Engineer: The target is an anti-sigma factor antagonist from Micromonospora: MTQGEDDRFHVRLRVADDVAELRAVGEIDIATVGAFRAALWAAPARPVLRLDLSGVQVLSAAGVRALVAAHLRVRARGGELVVVDPDPVVARVLRATGLHRIIAVRHGDAPVEVTYRPLAACA

The starting antibody Fv, numbered sequentially along each chain, is: VH: EVQLVQSGAEVKKPGASVKVSCKASGYTFTSYDIHWVRQAPGQGLEWIGGIRPNRGYAYYRRKFQGRVTMTADTSTSTVYMELSSLRSEDTAVYYCARTLYTWNSPSRALGYWGQGTLVTVSS VL: DVQVTQSPSSLSASVGDRVTITCRSSQSLSYVDGTNDLSWYLHKPGKAPQLLIYDASTRASGVPDRFSGSGSGTDFTLTISSLQPEDFATYYCLQEIFKPWTFGQGTKVEIK

Modelled complex:
Amino acid sequence: MTQGEDDRFHVRLRVADDVAELRAVGEIDIATVGAFRAALWAAPARPVLRLDLSGVQVLSAAGVRALVAAHLRVRARGGELVVVDPDPVVARVLRATGLHRIIAVRHGDAPVEVTYRPLAACA
Amino acid sequence: EVQLVQSGAEVKKPGASVKVSCKASGYTFTSYDIHWVRQAPGQGLEWIGGIRPNRGYAYYRRKFQGRVTMTADTSTSTVYMELSSLRSEDTAVYYCARTLYTWNSPSRALGYWGQGTLVTVSS
Amino acid sequence: DVQVTQSPSSLSASVGDRVTITCRSSQSLSYVDGTNDLSWYLHKPGKAPQLLIYDASTRASGVPDRFSGSGSGTDFTLTISSLQPEDFATYYCLQEIFKPWTFGQGTKVEIK
Repeated sequence: MTQGEDDRFHVRLRVADDVAELRAVGEIDIATVGAFRAALWAAPARPVLRLDLSGVQVLSAAGVRALVAAHLRVRARGGELVVVDPDPVVARVLRATGLHRIIAVRHGDAPVEVTYRPLAACA
Repeated sequence: EVQLVQSGAEVKKPGASVKVSCKASGYTFTSYDIHWVRQAPGQGLEWIGGIRPNRGYAYYRRKFQGRVTMTADTSTSTVYMELSSLRSEDTAVYYCARTLYTWNSPSRALGYWGQGTLVTVSS
Repeated sequence: DVQVTQSPSSLSASVGDRVTITCRSSQSLSYVDGTNDLSWYLHKPGKAPQLLIYDASTRASGVPDRFSGSGSGTDFTLTISSLQPEDFATYYCLQEIFKPWTFGQGTKVEIK
């Protein structure tokens, strides 16, 4: 009997010319963080890596460390990691860890005709 | 059987507010997101926003930001959409719709729909 | 906003005709695993919209098999293999990746 525990975490990657988007769903904890980290690592370099966390209900300390590593890697490749629509529980984790100060957090509209910063651009 | 039953038609003057209800039954109310979609006369469908009832977490299309509020009452299994500062162009049929699968599913398709509520804004 | 454009805006067809409606997105709606967050809806006057196809190609429960969806990336198609009298309606595609979610402008199918 497989009741509600078969798939605790899913991540999907979408790639466009100027953005890579990861949509994570489920729980990011010690058991699932490997899949989360692998997806972050596999994302191709783009000016923006959008990380949709609206379907994530748990973000553990291991998940936070994976986000930090991803942030640093994306910046080293000239891009920007943007967290999109975090659930309130996840948003509290980001705030409590201070990550909201270094990783952009967006709510609401997806950019249309957005001029993301070019990979070589500096603010 | 999944059912979404909306409140009745409303006639409002410009500048007023309207609050449309959507009472859900036949499923676990807190497990699914509810979205609102409208259709003005002679126009297509327009997404307004959505809400996750168990967390009261709502997302709004930018053009409605500041004028729309979505709330959920888990004790009555009812979602509300309130639109303020009404204009004549807000005249439309407003639909609530539930996602086909739970909010932590990959799919976000709108599988179940309310019957619609006509809101008429006339001077 | 991600723009989604349907073609044609309207068409007239006879019962039994094959009808093809296209939906083009300004950004890719495909995931690397081959799934797509594009859905198709049927809307008749005086009725609520009805889900026909989700994930670009998966038919919703109770939808007749004359309806099919295909496509990936930015280009998607809804096909009605043999149009029936009850298929008179306006059809919409919806992209559900980028907020705001956006519908196509609609395709009105009229029966001759």

Analyst: All structures and binding changes here are computed predictions, not measurements.

Engineer: The first step pairs heavy R55T with heavy R108V. Heavy Arg55 rests against target Val89 and forms a salt bridge with target Asp87, while heavy Arg108 lies against target Arg23 and bridges to target Asp52. Is predicted binding tighter or looser?

Analyst: Far looser, so the starting design remains the baseline. The variant has no reliable pose. Removing two salt bridges is a plausible cause, but the mutations' effects can't be separated.

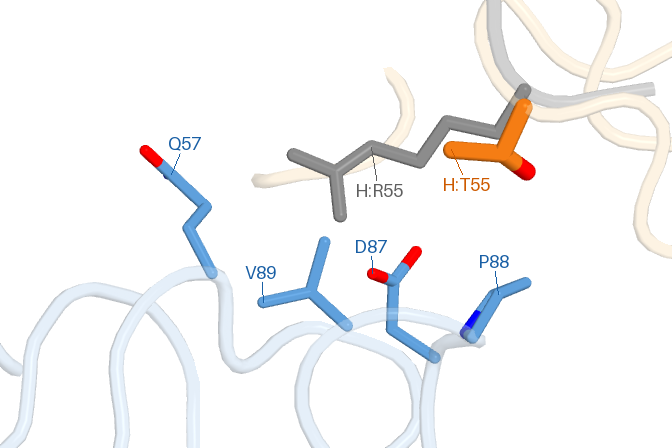
Heavy R55T near target Asp87 and Val89, with the old side chain gray, the new one orange and target residues blue. Only one of the repeated predictions is pictured each time, with dashes for its possible hydrogen bonds; the discussion ignores those that don't recur across predictions.

Engineer: Heavy Pro106 touches target His10 and Arg12, and its backbone hydrogen-bonds to target Arg12 and Arg23. Light Tyr31 lies along target Arg12, Leu13 and Arg14. Would heavy P106F with light Y31L bind any differently from the baseline?

Analyst: Yes, more weakly in the prediction, so neither is kept. The binding geometry is uncertain, though losing proline's rigidity or tyrosine's broad ring could spoil the fit.

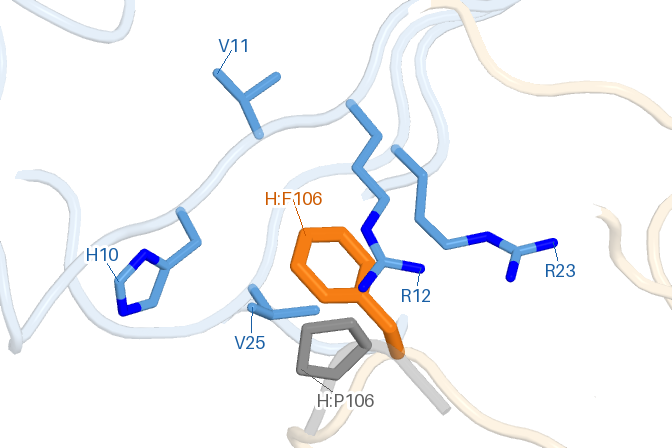
Heavy P106F near target His10, Arg12 and Arg23.

Engineer: Next to that tyrosine, light Val32 sits against target Leu13, and their backbones share a hydrogen bond. How do light Y31W and V32I affect the thermodynamic favourability of binding?

Analyst: The computed favourability drops sharply, and the baseline stands. No dependable pose emerges. Both side chains grow, which may crowd a loop that runs close to the target's backbone.

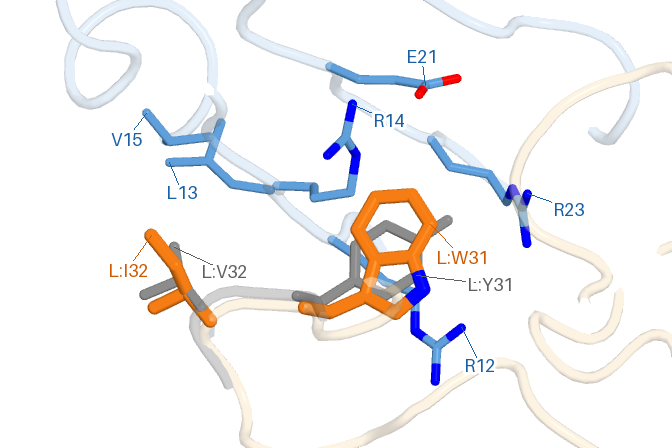
Light Y31W and V32I near target Arg12, Leu13 and Arg14.

Engineer: Heavy R108Q alone replaces the arginine that pairs with target Asp52 and lies against the like-charged target Arg23. Tighter or looser?

Analyst: Much looser, by prediction, so it is dropped. The new contacts are unclear, but arginine's reach and charge seem to be worth more here than relief from a positive neighbour.

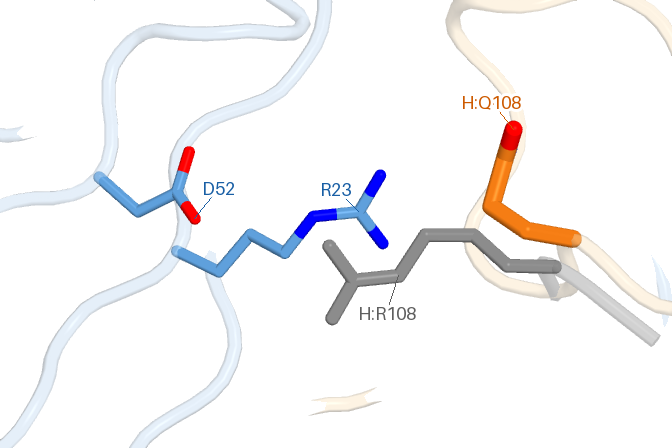
Heavy R108Q near target Arg23 and Asp52.

Engineer: Would light V32T, at the valine resting on target Leu13, change how strongly the antibody binds?

Analyst: Yes, it is predicted to bind more strongly and becomes the baseline. Threonine keeps the packing and backbone pairing, and adds a hydrogen bond to the backbone of target Leu13. A hydroxyl on a valine-sized side chain probably explains the gain, although the pose also shifts and light Phe98 now meets target Arg50.

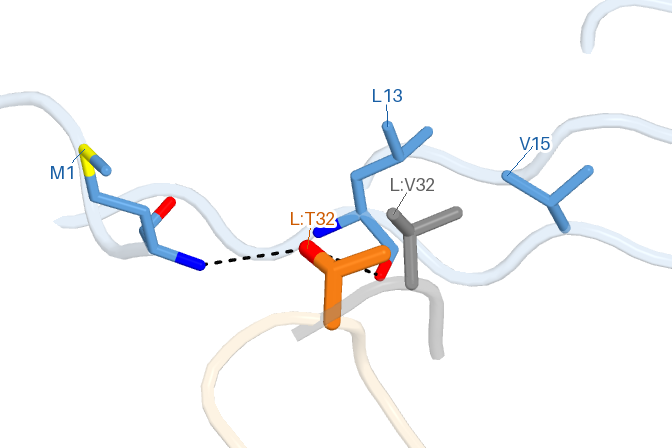
Light V32T near target Leu13 and Val15.

Engineer: Light Asp33 leans on target Arg12, and light Ile97 only grazes target Arg14 and Glu21. What do light D33N and I97R do to the favourability of binding?

Analyst: It falls steeply in the model, and both are discarded. I have no trustworthy pose, but removing a negative charge and adding a positive one probably suits this arginine-rich surface poorly.

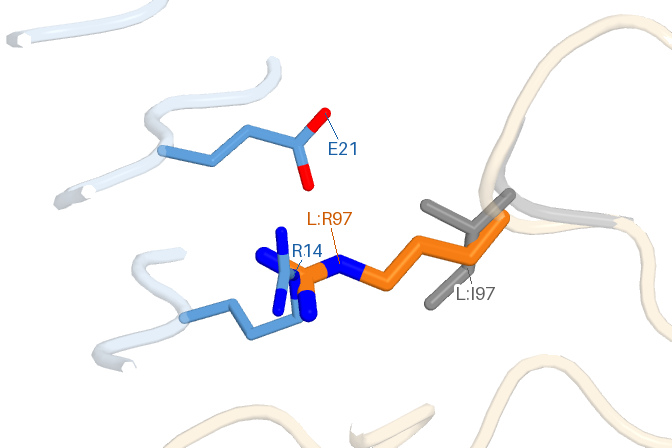
Light I97R, overlaid on the earlier design's pose, near target Arg14 and Glu21.

Engineer: Heavy Arg52 hydrogen-bonds to the backbone of target Ser54, and light Ser30 just brushes target Arg14. Tighter or looser after heavy R52K and light S30E?

Analyst: Predicted binding is tighter, and both join the baseline. Lysine keeps the hydrogen bond, and glutamate still makes only glancing contact. Elsewhere, light Asp33 trades packing for a salt bridge with target Arg12, while heavy Pro106 trades its hydrogen bond to that arginine for packing. Heavy Arg55 gains a bond to the backbone of target Gln57, and heavy Trp103 leaves target Gly55. Extra negative charge near the target's arginines may help, but the mutated residues' own contacts don't explain the gain.

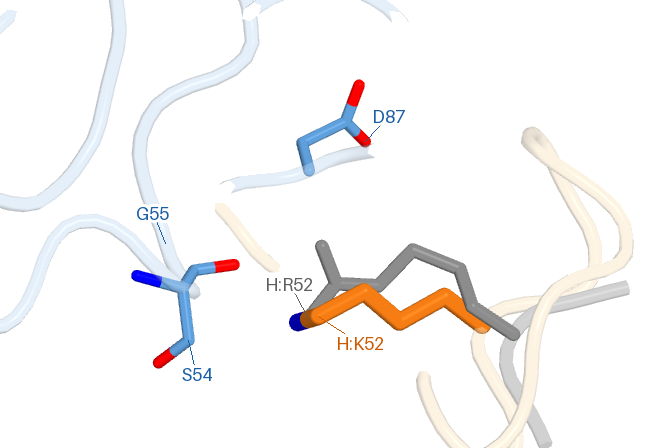
Heavy R52K near target Ser54, Gly55 and Asp87.

Engineer: Heavy Arg55 now contacts target Gln57, Asp87 and Val89, and light Phe98 rests on target Arg14. Would heavy R55S with light F98E bind differently from the baseline?

Analyst: Yes, more strongly in the model, so both carry forward. Serine gives up arginine's contacts, including the salt bridge, and touches target Pro88. Glutamate forms salt bridges with target Arg14 and Arg50, which may outweigh its closeness to the negative target Glu21. Neither mutation can take the credit alone.

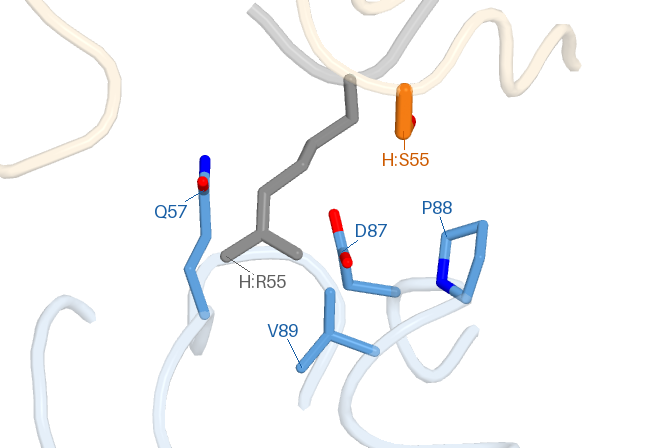
Heavy R55S near target Gln57, Asp87, Pro88 and Val89.

Engineer: Light Asp33 has its salt bridge to target Arg12, which light Thr35 also touches and hydrogen-bonds. How does favourability respond to light D33E and T35I?

Analyst: It is predicted to go down a long way, leaving the baseline unchanged. The variant can't be placed with confidence. The longer acid may misalign the salt bridge, or the missing hydroxyl may matter.

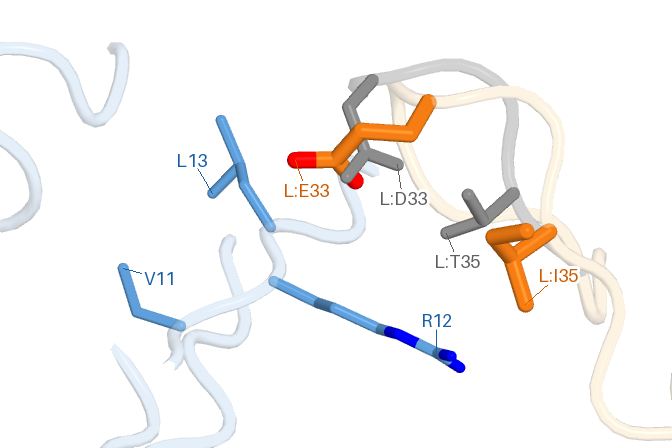
Light D33E and T35I near target Val11, Arg12 and Leu13.

Engineer: Heavy Arg108 still lies against target Arg23, and light Ile97 now sits against target Arg14. Tighter or looser with heavy R108Y and light I97D?

Analyst: Far looser in the prediction, so neither stays. There is no clear pose, and either mutation could be responsible, though every replacement of heavy Arg108 so far accompanies a large loss. This baseline lacks its salt bridge to target Asp52, so its shape may matter too.

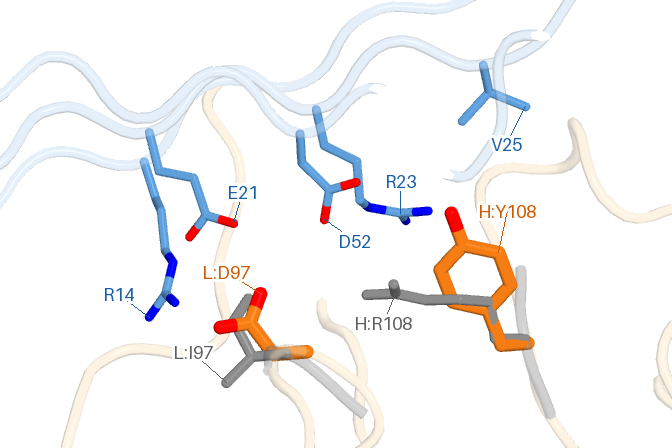
Light I97D and heavy R108Y, overlaid on the earlier design's pose, near target Arg14, Glu21, Arg23 and Asp52.

Engineer: Light T32V and E98F restore the starting residues where threonine bonds to target Leu13 and glutamate pairs with target Arg14 and Arg50. Would binding differ?

Analyst: Yes, it is expected to be weaker, so the baseline holds. Valine keeps the packing and backbone pairing but loses the side-chain hydrogen bond. Phenylalanine touches target Arg14 with no salt bridges. Those polar contacts appear useful, though their shares aren't separated here.

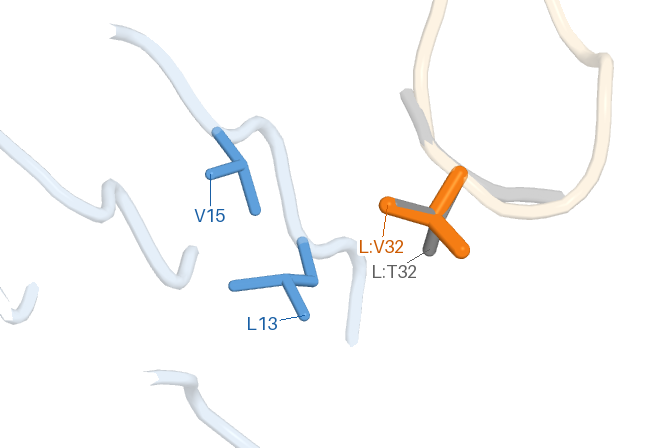
Light T32V near target Leu13 and Val15.

Engineer: Heavy Trp103 lies against target Gly26 and Gln57, and light Thr35 still bonds to target Arg12. How is favourability affected by heavy W103I and light T35I?

Analyst: The computed favourability goes up, making this the baseline. Heavy Ile103 touches target Gln57 and hydrogen-bonds to it through its own backbone, while light Ile35 keeps only the packing on target Arg12. Heavy Lys52 gains a hydrogen bond to target Gln57, heavy Ser55 gains one to target Asp87, and heavy Asn104 meets target Gly26. A smaller residue at heavy 103 may let these loops settle. Light T35I is tolerated here, which casts suspicion on its earlier partner, light D33E, without isolating it.

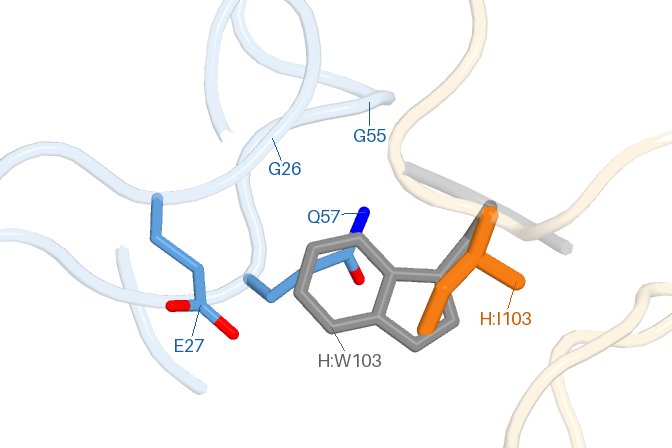
Heavy W103I near target Gly26 and Gln57.

Engineer: Heavy Asn54 hardly reaches target Gln57, while heavy Pro106 touches target His10 and Arg12 and bonds through its backbone to target Arg23. Tighter or looser after heavy N54Y and P106F?

Analyst: Looser, as modelled, and both are set aside. Tyrosine finds no lasting contact. Phenylalanine keeps proline's contacts and adds packing against target Val11, Arg23 and Val25, but the pose shifts. Heavy Tyr57 gains contact with target Asp85, and heavy Lys52 settles against target Ser54. That lysine loses its bonds to target Gln57 and Asp87, however, and heavy Ser55 loses target Asp87 too. The added contacts seem not to repay those losses.

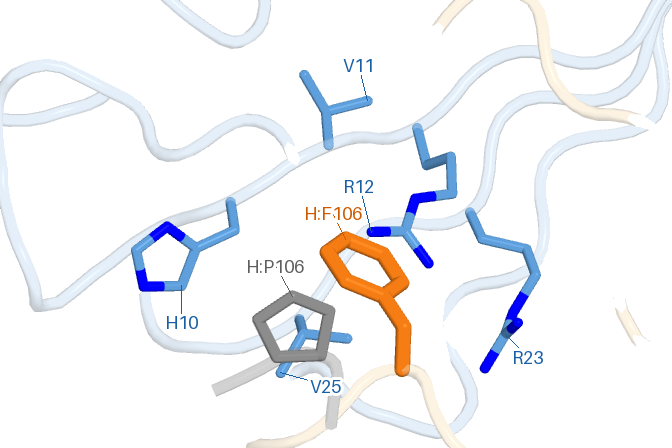
Heavy P106F near target His10, Val11, Arg12, Arg23 and Val25.

Engineer: Heavy Ser55 hydrogen-bonds to target Asp87. Heavy Asn104 touches target Arg8 and Gly26, and its backbone bonds to target His10. What happens to favourability with heavy S55D and N104L?

Analyst: It drops greatly in the prediction, so the baseline is retained. Without a reliable pose, I can only suggest that aspartate repels target Asp87, or that leucine fits its polar surroundings poorly.

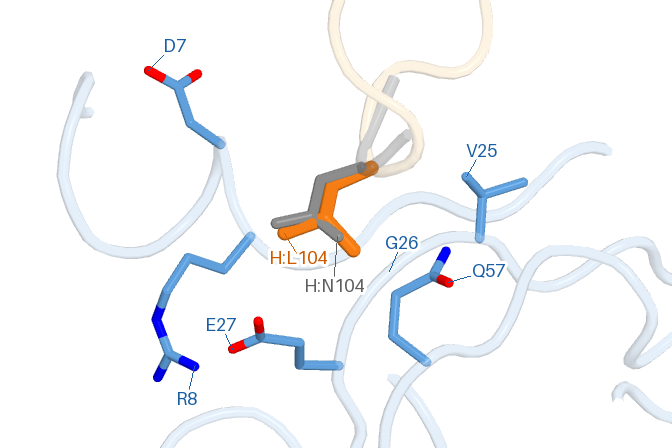
Heavy N104L, overlaid on the earlier design's pose, near target Arg8 and Gly26.

Engineer: Light Tyr31 spans target Arg12, Leu13 and Arg14, and now hydrogen-bonds to target Arg23. Would light Y31N alone bind any differently?

Analyst: Yes, predicted binding is far weaker, so tyrosine stays. The variant's placement is uncertain, but asparagine probably can't cover the same stretch. Leucine and tryptophan also fare poorly, albeit in pairs, which suggests that tyrosine's particular shape and hydroxyl both count.

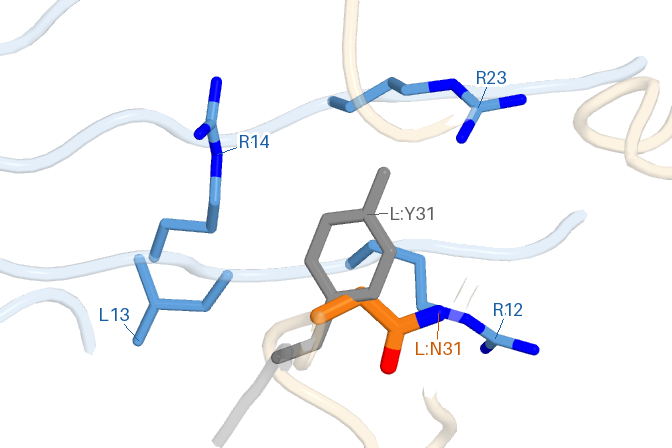
Light Y31N near target Arg12, Leu13, Arg14 and Arg23.

Engineer: Which design comes out best overall?

Analyst: The one carrying heavy R52K, R55S and W103I with light S30E, V32T, T35I and F98E. Its interface is confidently modelled, and its predicted binding is far better than the starting design's: VH: EVQLVQSGAEVKKPGASVKVSCKASGYTFTSYDIHWVRQAPGQGLEWIGGIKPNSGYAYYRRKFQGRVTMTADTSTSTVYMELSSLRSEDTAVYYCARTLYTINSPSRALGYWGQGTLVTVSS VL: DVQVTQSPSSLSASVGDRVTITCRSSQSLEYTDGINDLSWYLHKPGKAPQLLIYDASTRASGVPDRFSGSGSGTDFTLTISSLQPEDFATYYCLQEIEKPWTFGQGTKVEIK

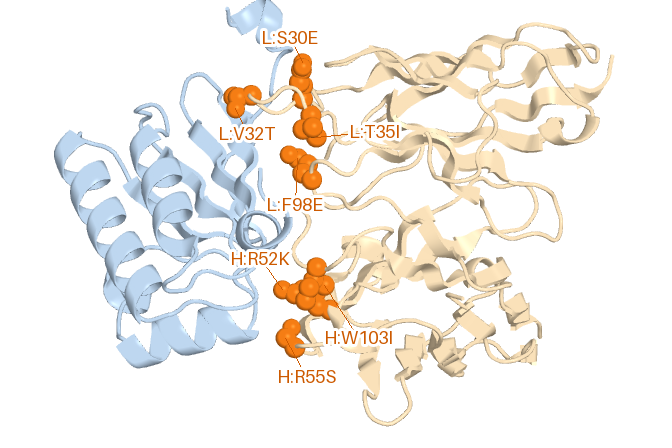
The whole final complex, with the target pale blue, the binder pale orange and side chains that differ from the start as orange spheres.

Engineer: What does this target want from a binder?

Analyst: Along the target strand from Arg12 to Arg14, the predictions favour tyrosine at light 31 and a small hydrogen-bonding threonine at light 32. Beside target Arg23, they favour arginine at heavy 108 despite the like charge. Single mutations support those three choices.

The rest relies on paired mutations and modelled contacts. Light Asp33, Asp37 and Glu98 offer acids to target Arg12, Arg23 and Arg14 respectively. Around target Gln57 and Asp87, the favoured design has positive heavy Lys52, small neutral heavy Ser55 and aliphatic heavy Ile103, while heavy Asn104 and Pro106 meet target His10. Light Gln27 and Ser28 also contact the target from Val114 to Pro118, though no step tests them.

The predictions argue against extra bulk at light 31, light 32 or heavy 106, a more positive light chain facing the target's arginines, and an acid beside target Asp87, though each of those comes with a second mutation.